Engineer: This site on a nuclear transport factor 2 family protein from uncultured Tateyamaria sp. mixes greasy and charged side chains on one helix, beside loops bearing histidine and proline. How does an antibody Fv cover the hydrophobic surface while accommodating its polar neighbors?

The target is: MWRGLPFKLAHCMTLELQPIFDAWGEPDAATRAALVTPALSENFYYADPHAPHPYQGVSAFLDFLTVFAERVPDAAAKIVATSRHNTHARVTLDLTRDGAPMARVQYFIDHDINGKLTRMVGFMGTEDTA

The starting design is: VH: EVQLVQSGAEVKKPGASVKVSCKASGYTFTNINMHWVRQAPGQGLEWIGYINPHDGYTTYARKFQGRVTMTADTSTSTVYMELSSLRSEDTAVYYCARSLDIILNALAYWGQGTLVTVSS VL: DVQVTQSPSSLSASVGDRVTITCRSSQSLSQYTIFKNLSWYLHKPGKAPQLLIYEASNRASGVPDRFSGSGSGTDFTLTISSLQPEDFATYYCQQDLQGTLTFGQGTKVEIK

The two are predicted to dock like this:
């Protein structure tokens, strides 16, 4: 399978994840949409503990990002680790506000053969066991 | 100005169902959650559940699971709550309430309330 | 389910008094999100509840600055710095963590 794909396509899929997470800190709505829409499948599924329930579709995800940007101005999300196999990825990011640490989050990501994201499920990385 | 206007008072017998409506105006009827909360005489506020009118997603408090159904009609900007198998302890004022935004379920806007009386 | 417990259940106070109401959550509200998912409401007989405080410390639009909220983790407070005649009511805290909401039992503030 991997040997059957162009190396450039596989490498491009790895390189394109940070632009999606740049949207989390972007205050301009049109720029946020431009950052994420080309990378997302039409039926993109998003679930995150910061959202009250899971979303289906790019439009719902963009609405969430708009309200998040209002609630957490000057947020930034930076990938600190990525693990991939097949069409799956686990991404660890640091969320900051004005450069100060706010949270560490993990996302479990699925993508299609063309590299478009189909599913992203987030978890807080700072939870304690009971 | 956000306004939530509820249907009028209902009197029901035990075992019946009641369907209360909540018509929204003053904002785009979108993916902001609409909640139902009740207060029985002499009791505190009790959350029943919410519906997201955009995608139809519902969640209900465990106590009401199996007895409550929430629906939305986007063409009329109206949310409905139906409570079945009514008992005398379901006598309460029922409120619809809209979340502050799509992230926070702080209940920023409230309907006027609907008295549902379940006579023994 | 996350439970919230208020204290006291009732209190008597005079106009001008400082009033403090506490709310304790059965789980830390910072465990799953960066938001403090705790709100406070005022409820008078015959009227709909009114949101006072959201995210633990933010006053809702139009709420007088004598109302303030504080706290984090499991312990939260609502303070009325100088009680006014219109403040005699029942107050509720509410959490909205993990897709469900629960209200505290309420605190009735009565005139002395």
């Amino acid at each position: 399978m991997w040997r059957g794909l162009p190396f450039k396509l596989a490498h491009c899929m790895t390189l394109e994840l940070q632009p999606i997470f740049d949207a989390w800190g972007e205050p301009d709505a049109a720029t946020r949409a431009a950052l994420v829409t080309p990378a997302l499948s039409e039926n993109f599924y998003y679930a995150d503990p910061h959202a009250p329930h899971p979303y289906q579709g790019v439009s719902a995800f963009l609405d969430f990002l708009t309200v998040f940007a209002e609630r957490v101005p000057d947020a930034a999300a930076k990938i600190v680790a990525t693990s991939r196999h097949n069409t799956h990825a686990r991404v660890t990011l640091d969320l900051t506000r004005d450069g100060a640490p706010m949270a560490r989050v993990q996302y479990f990501i699925d993508h299609d053969i063309n590299g478009k994201l189909t599913r992203m499920v987030g978890f807080m990385g700072t939870e304690d066991t009971a | 100005e956000v306004q939530l206007v509820q249907s009028g008072a209902e009197v029901k017998k035990p075992g019946a169902s009641v369907k209360v409506s909540c018509k929204a105006s003053g904002y785009t009827f979108t993916n902001i959650n609409m909640h139902w909360v009740r207060q029985a005489p002499g009791q505190g506020l009790e959350w029943i559940g919410y519906i997201n009118p955009h995608d139809g997603y519902t969640t209900y408090a465990r106590k009401f699971q199996g007895r409550v159904t929430m629906t939305a009609d986007t063409s009329t900007s109206t949310v409905y709550m139906e409570l079945s198998s009514l008992r005398s302890e379901d006598t309460a004022v029922y409120y619809c309430a809209r979340s502050l935004d799509i992230i926070l379920n702080a209940l920023a806007y409230w309907g006027q309330g609907t008295l549902v009386t379940v006579s023994s | 389910d996350v439970q919230v417990t208020q204290s006291p259940s009732s209190l008597s106070a005079s106009v001008g008094d400082r009033v403090t109401i506490t709310c304790r959550s059965s789980q830390s509200l910072s465990q799953y999100t960066i938001f403090k998912n705790l709100s406070w409401y005022l409820h008078k007989p015959g009227k709909a509840p009114q949101l006072l405080i959201y995210e633990a410390s933010n006053r809702a639009s139009g709420v007088p600055d004598r109302f303030s909220g504080s706290g984090s983790g499991t312990d939260f407070t609502l303070t009325i710095s100088s009680l006014q005649p219109e403040d005699f009511a029942t107050y509720y805290c509410q959490q909205d963590l993990q897709g469900t909401l629960t209200f505290g039992q309420g605190t009735k503030v009565e005139i002395k």

Analyst: Every structure and effect here comes from a computed prediction of the interface, not from measurement. Numbering is sequential along each chain; binder residues are marked heavy or light, and the rest are the target's.

Engineer: Is binding gained or reduced with heavy N52→A and heavy I103→F?

Analyst: Greatly reduced, in the prediction. Heavy N52 rests against target H53, which alanine hardly reaches. Heavy F103 keeps isoleucine's contacts with F64, V67 and F68 and adds H50, but light F35 loses F68. The larger ring may crowd its neighbor, though either edit could be responsible.

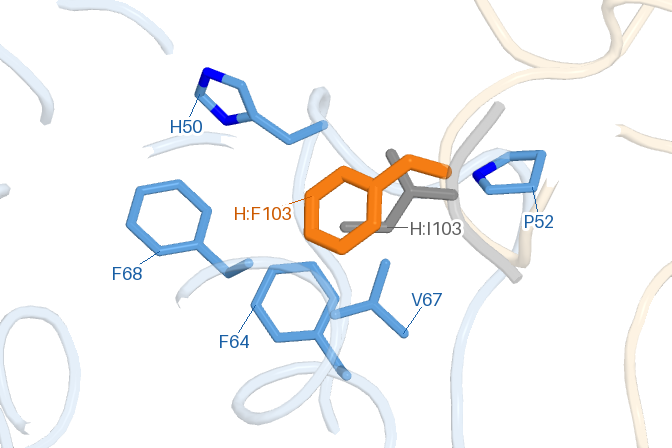
Heavy I103→F near target H50, F64, V67 and F68, with the old side chain gray, the new one orange and target residues blue. These views use one predicted model apiece and draw its polar contacts as dashes; the discussion ignores those that don't recur across predictions.

Engineer: Would heavy I102→E strengthen how the binder grips the target?

Analyst: No, it weakens the predicted grip. Isoleucine lies against target D63 and V67, whereas glutamate keeps only V67, and heavy Y50 loses its hydrogen bond to H53. Repulsion between the new carboxylate and D63 is a plausible cause.

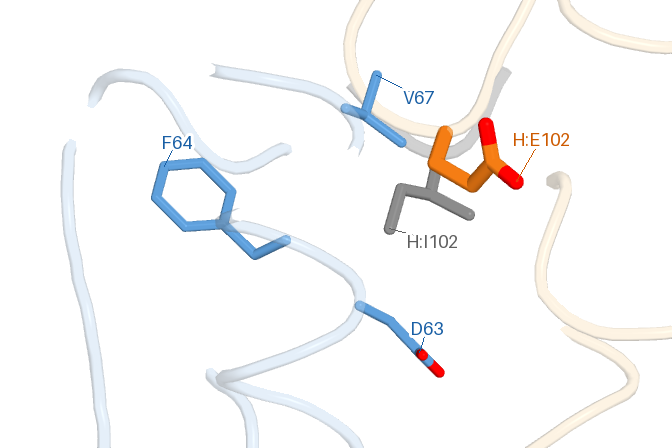
Heavy I102→E beside target D63, F64 and V67.

Engineer: Could light F35→L cost the binder some of its grip?

Analyst: No, the modelled grip stays about as before. Phenylalanine meets target H50, F68, R71 and V72, while leucine retains only H50, so the ring's extra reach seems dispensable here. The starting design remains the current lead.

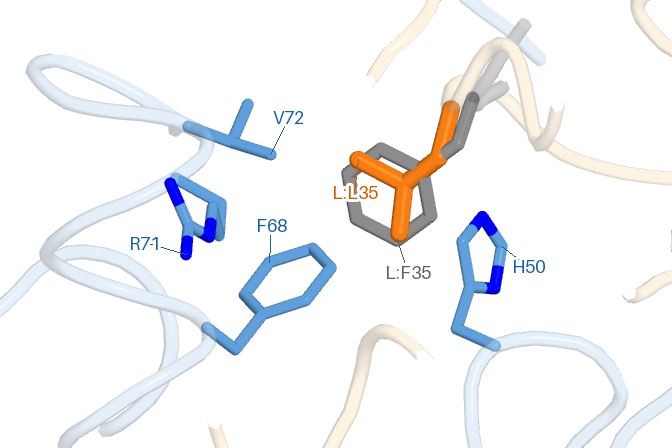
Light F35→L with target H50, F68, R71 and V72.

Engineer: Is binding gained or reduced with heavy N31→D and heavy Y57→E?

Analyst: Predicted binding is sharply reduced. In the current lead, heavy N31 hydrogen-bonds to target D63 and heavy Y57 leans on H53. The variant has no reliable placement, so its contacts are unknown. An acid facing D63 and the loss of an aromatic partner for H53 could both hurt.

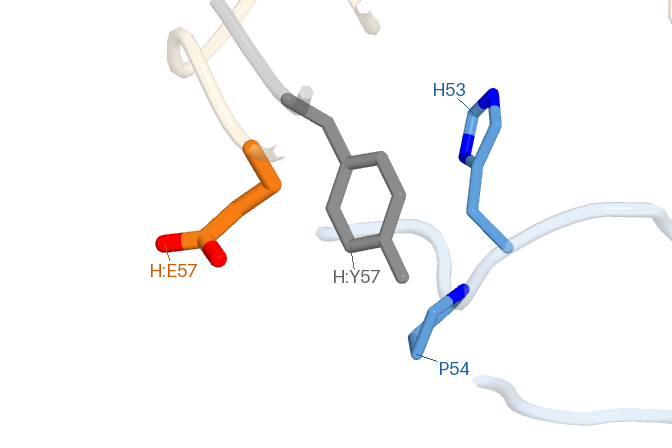
Heavy Y57→E near target H53 and P54.

Engineer: Would heavy T30→K with light T33→P strengthen the grip?

Analyst: Yes, predicted binding strengthens, and this variant becomes the current lead. Heavy T30 has no stable contact, and lysine just brushes target D63. Light T33 sits against P49 and H50, whereas proline meets the strand residues A103 and M124. Heavy I102 gains F64, while light I34 loses its backbone hydrogen bond to H50. Proline may settle the loop onto nonpolar surface, and lysine may complement the acid, but their contributions cannot be separated.

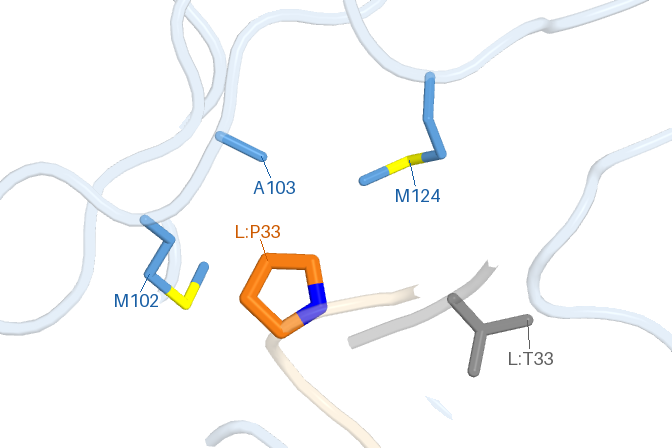
Light T33→P near target M102, A103 and M124, with the old binder laid onto the new pose.

Engineer: Could heavy N31→F cost some grip?

Analyst: Yes, the computed grip loosens. Asparagine now only grazes target A60 and D63. Phenylalanine presses against D63, and heavy I102 loses F64. A nonpolar ring is probably a poor partner for a carboxylate that prefers water or hydrogen bonds.

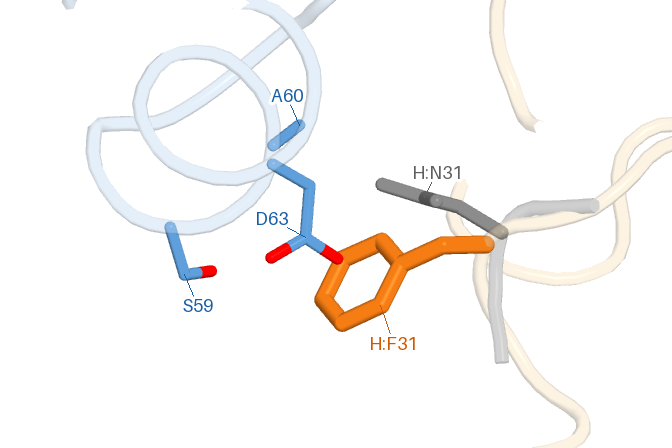
Heavy N31→F beside target S59, A60 and D63.

Engineer: Does light G99→W raise or reduce binding?

Analyst: It reduces predicted binding by a wide margin. Glycine lightly touches target P52, while tryptophan finds no lasting contact. Heavy Y50 loses its hydrogen bond to H53, and heavy I102 its packing against Y55. The bulk, or the loss of glycine's backbone freedom, may disturb the surrounding loops.

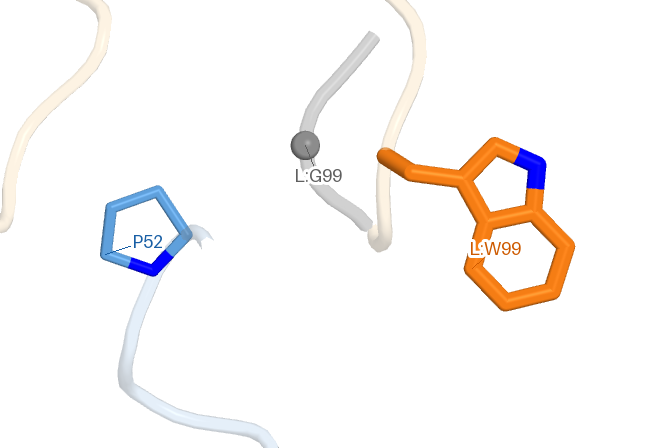
Light G99→W near target P52.

Engineer: Would heavy I102→L with light F35→L tighten the hold?

Analyst: No, the hold is expected to weaken. Heavy L102 preserves isoleucine's backbone hydrogen bond to target Y55 and its packing against Y55, D63, F64 and V67. Light F35 contacts H50, R71 and V72, but leucine merely skims R71. That light edit is neutral alone in the starting design, which casts some suspicion on the heavy edit, though the background has since changed.

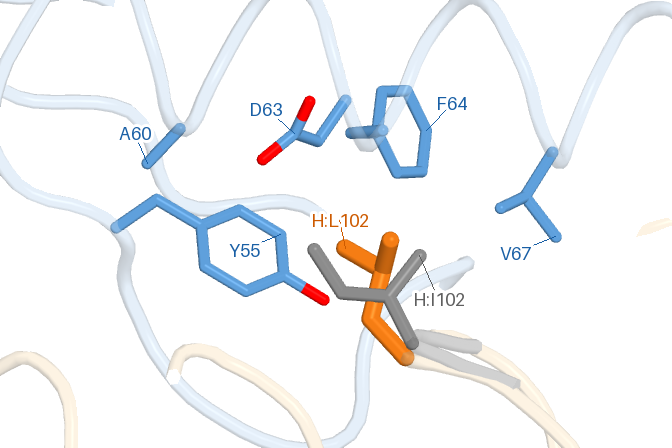
Heavy I102→L among target Y55, D63, F64 and V67.

Engineer: Could heavy N31→Y and heavy D101→Y cost the binder some grip?

Analyst: Yes, the predicted grip loosens drastically. Heavy N31 only skirts target A60 and D63, but heavy D101 lies against V67 and forms a salt bridge with R71. The variant's position is too uncertain to assign contacts. Tyrosine cannot supply that negative charge, and a ring near D63 may add to the penalty.

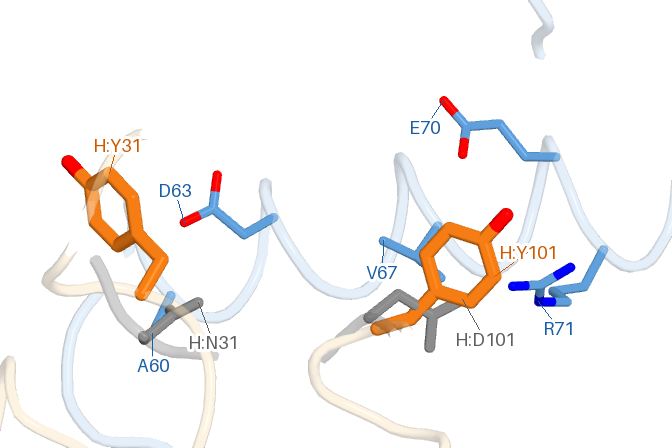
Heavy D101→Y and heavy N31→Y near target D63, V67 and R71, with the variant laid onto the earlier design's pose.

Engineer: Is binding gained or reduced when heavy N31→Y comes with heavy I103→N?

Analyst: Greatly reduced, as modelled, with no dependable bound arrangement. Heavy N31 makes only glancing contact, whereas heavy I103 nestles against target F64, V67 and F68. An amide there would probably shed water without finding hydrogen-bond partners, although the tyrosine may share the blame.

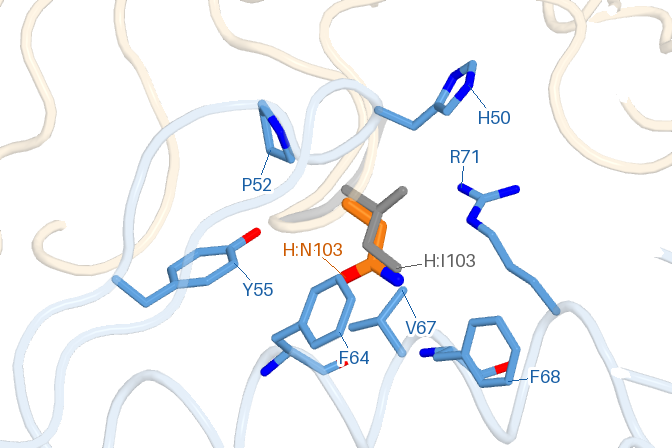
Heavy I103→N near target F64, V67 and F68.

Engineer: Would heavy N52→D and heavy N105→Q strengthen the grip?

Analyst: Yes, computed binding strengthens, and both edits join the current lead. Aspartate keeps asparagine's packing and hydrogen bond with target H53, and its charge may suit the histidine better. The longer glutamine rests on P52, which heavy N105 scarcely reaches. Either could explain the gain, which comes despite heavy Y50 losing its hydrogen bond to H53 and heavy I102 losing its Y55 contacts.

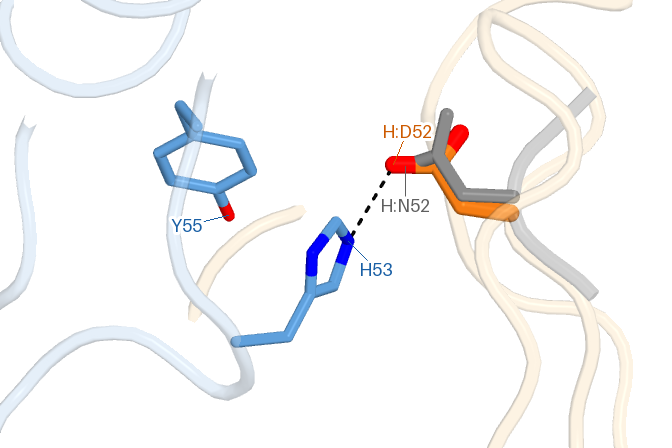
Heavy N52→D beside target H53 and Y55.

Engineer: Could heavy N31→F with light D96→S loosen the hold?

Analyst: No, the predicted hold is about the same, and the current lead stays. Heavy N31 now lies against target D63, and phenylalanine adds A60. Light 96 has no persistent contact as either residue. Heavy K30 loses the salt bridge it makes with D63 in the current lead, and light F35 loses R71. Opposing effects could be hidden in this tie.

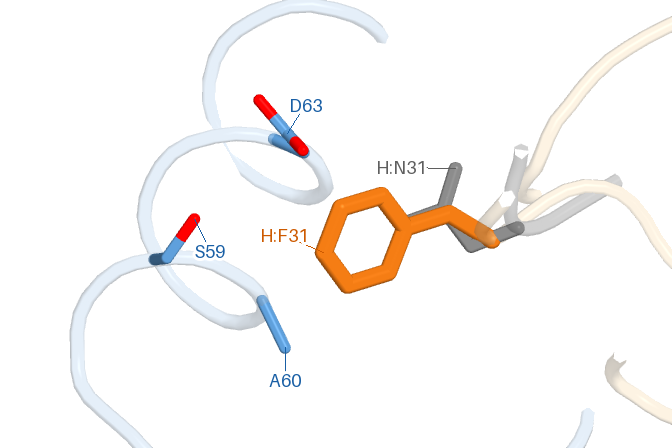
Heavy N31→F with target S59, A60 and D63.

Engineer: Is binding gained or reduced with heavy Q105→N and heavy A106→G?

Analyst: Reduced, by prediction. Shortening heavy Q105 turns its packing on target P52 back into a faint touch. Neither alanine nor glycine at heavy 106 steadily meets the target. The lost reach is a plausible cause, but glycine could also make the loop floppier.

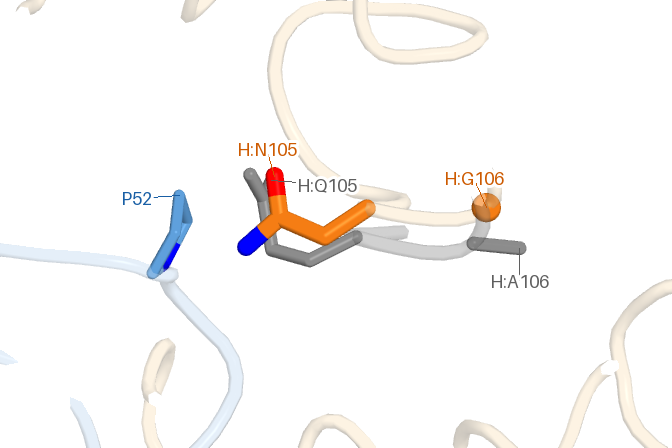
Heavy Q105→N and heavy A106→G near target P52.

Engineer: Would light D96→S alone strengthen the grip?

Analyst: Yes, it strengthens predicted binding and enters the current lead. Neither side chain holds a steady target contact, and heavy K30 loses its salt bridge with D63, so the contacts do not explain the gain. Since the same edit only ties when paired with heavy N31→F, that phenylalanine again looks like a liability.

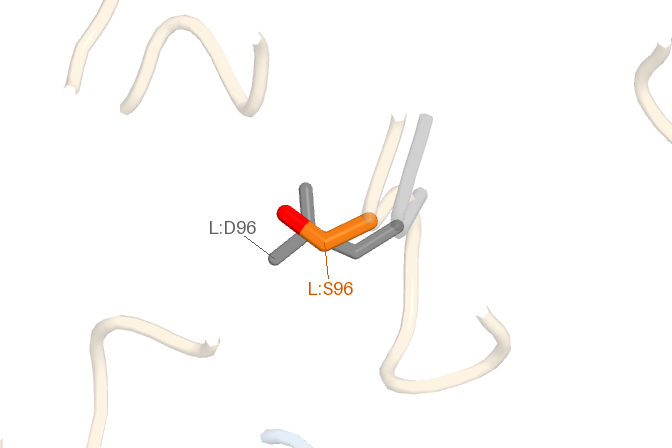
Light D96→S, with no target residue close enough to be drawn.

Engineer: Could heavy I103→E cost some of that grip?

Analyst: Yes, the modelled grip loosens severely, and no trustworthy placement emerges. Isoleucine covers target F64, V67 and F68, where glutamate would presumably bury a charge against hydrocarbon. As a lone edit, it ties the loss directly to this position.

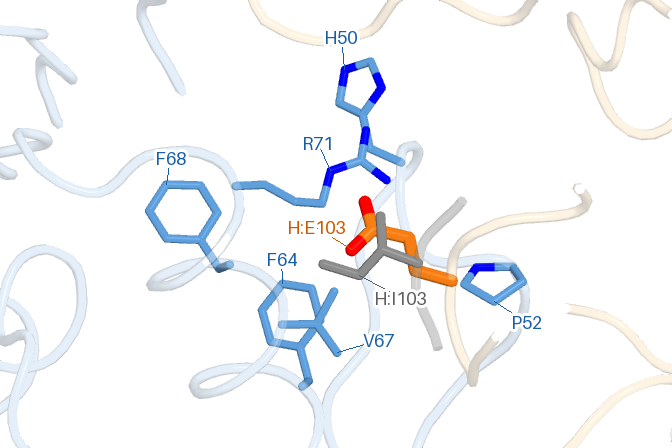
Heavy I103→E near target F64, V67, F68 and R71.

Engineer: Is binding gained or reduced with heavy N33→L and light P33→S?

Analyst: Neither; predicted binding is roughly unchanged, so the current lead stands. Heavy N33 grazes target P52 and H53, and leucine settles onto P52. Light P33 rests on M124, while serine only brushes H50 and M124. Light Q98 gains packing on P49 and hydrogen bonds to the backbone of D48 and A51, but heavy Q105 loses P52, and light Y32 loses P49 and M124. The gains and losses appear to cancel.

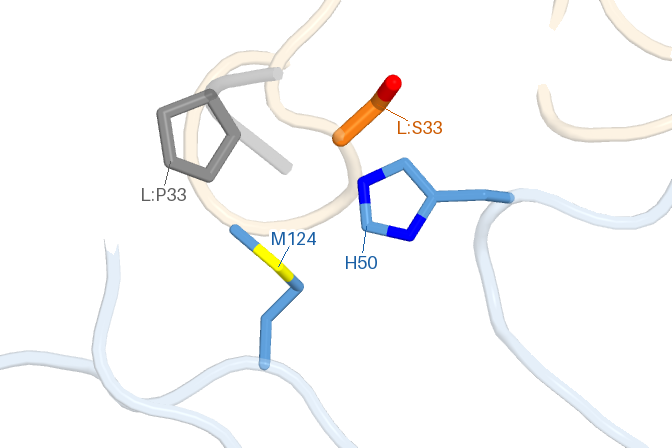
Light P33→S near target H50 and M124, with the old binder laid onto the new pose.

Engineer: Would heavy I103→L with heavy Q105→N strengthen the grip?

Analyst: No, the expected grip is far weaker. Leucine meets the same target F64, V67 and F68 as isoleucine, but asparagine nearly lets go of P52, and light F35 loses F68. These modest changes hardly explain so large a drop. Leucine's different branching may matter, though this variant does not isolate it.

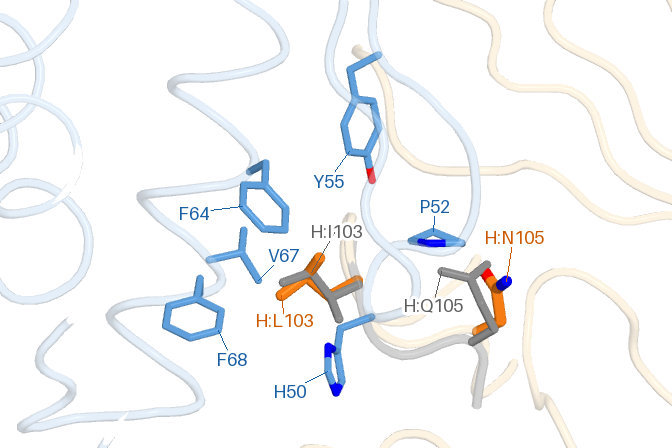
Heavy I103→L and heavy Q105→N with target P52, F64, V67 and F68.

Engineer: Which design comes out best overall?

Analyst: The one carrying heavy T30→K, heavy N52→D, heavy N105→Q, light T33→P and light D96→S. It is predicted to bind far better than the start, with a confidently modelled interface.

Its sequence is: VH: EVQLVQSGAEVKKPGASVKVSCKASGYTFKNINMHWVRQAPGQGLEWIGYIDPHDGYTTYARKFQGRVTMTADTSTSTVYMELSSLRSEDTAVYYCARSLDIILQALAYWGQGTLVTVSS VL: DVQVTQSPSSLSASVGDRVTITCRSSQSLSQYPIFKNLSWYLHKPGKAPQLLIYEASNRASGVPDRFSGSGSGTDFTLTISSLQPEDFATYYCQQSLQGTLTFGQGTKVEIK

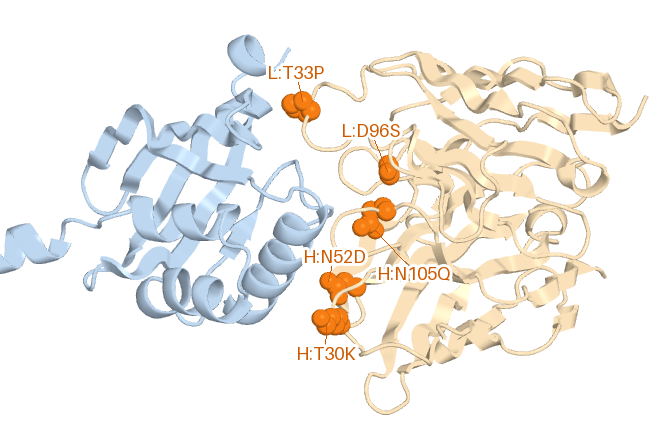
The whole final complex, with the target pale blue, the binder pale orange and side chains that differ from the start as orange spheres.

Engineer: What does this target want from a binder?

Analyst: On the helix, the predictions favor isoleucines at heavy 102 and 103, the latter covering F64, V67 and F68. Beside them, heavy D101 pairs with R71 and heavy L104 lies against it. On the target loop, they favor heavy Y50, Y57 and D52 around H53, with heavy Q105 long enough to reach P52.

Light Y32, P33, I34 and F35 spread largely nonpolar surface over P49, H50, F68, V72, M102 and M124, with some apparent tolerance at light 33 and 35. Serine is preferred to aspartate at light 96, for no visible reason.

The predictions disfavor glutamate at heavy 102 or 103, an aromatic ring at heavy 31 and tryptophan in place of light G99. Even hydrophobic replacements for the two heavy isoleucines fare poorly, although those appear only alongside other edits. The favored pattern is a closely fitted hydrophobic center, with polar partners for the charged and histidine residues around it.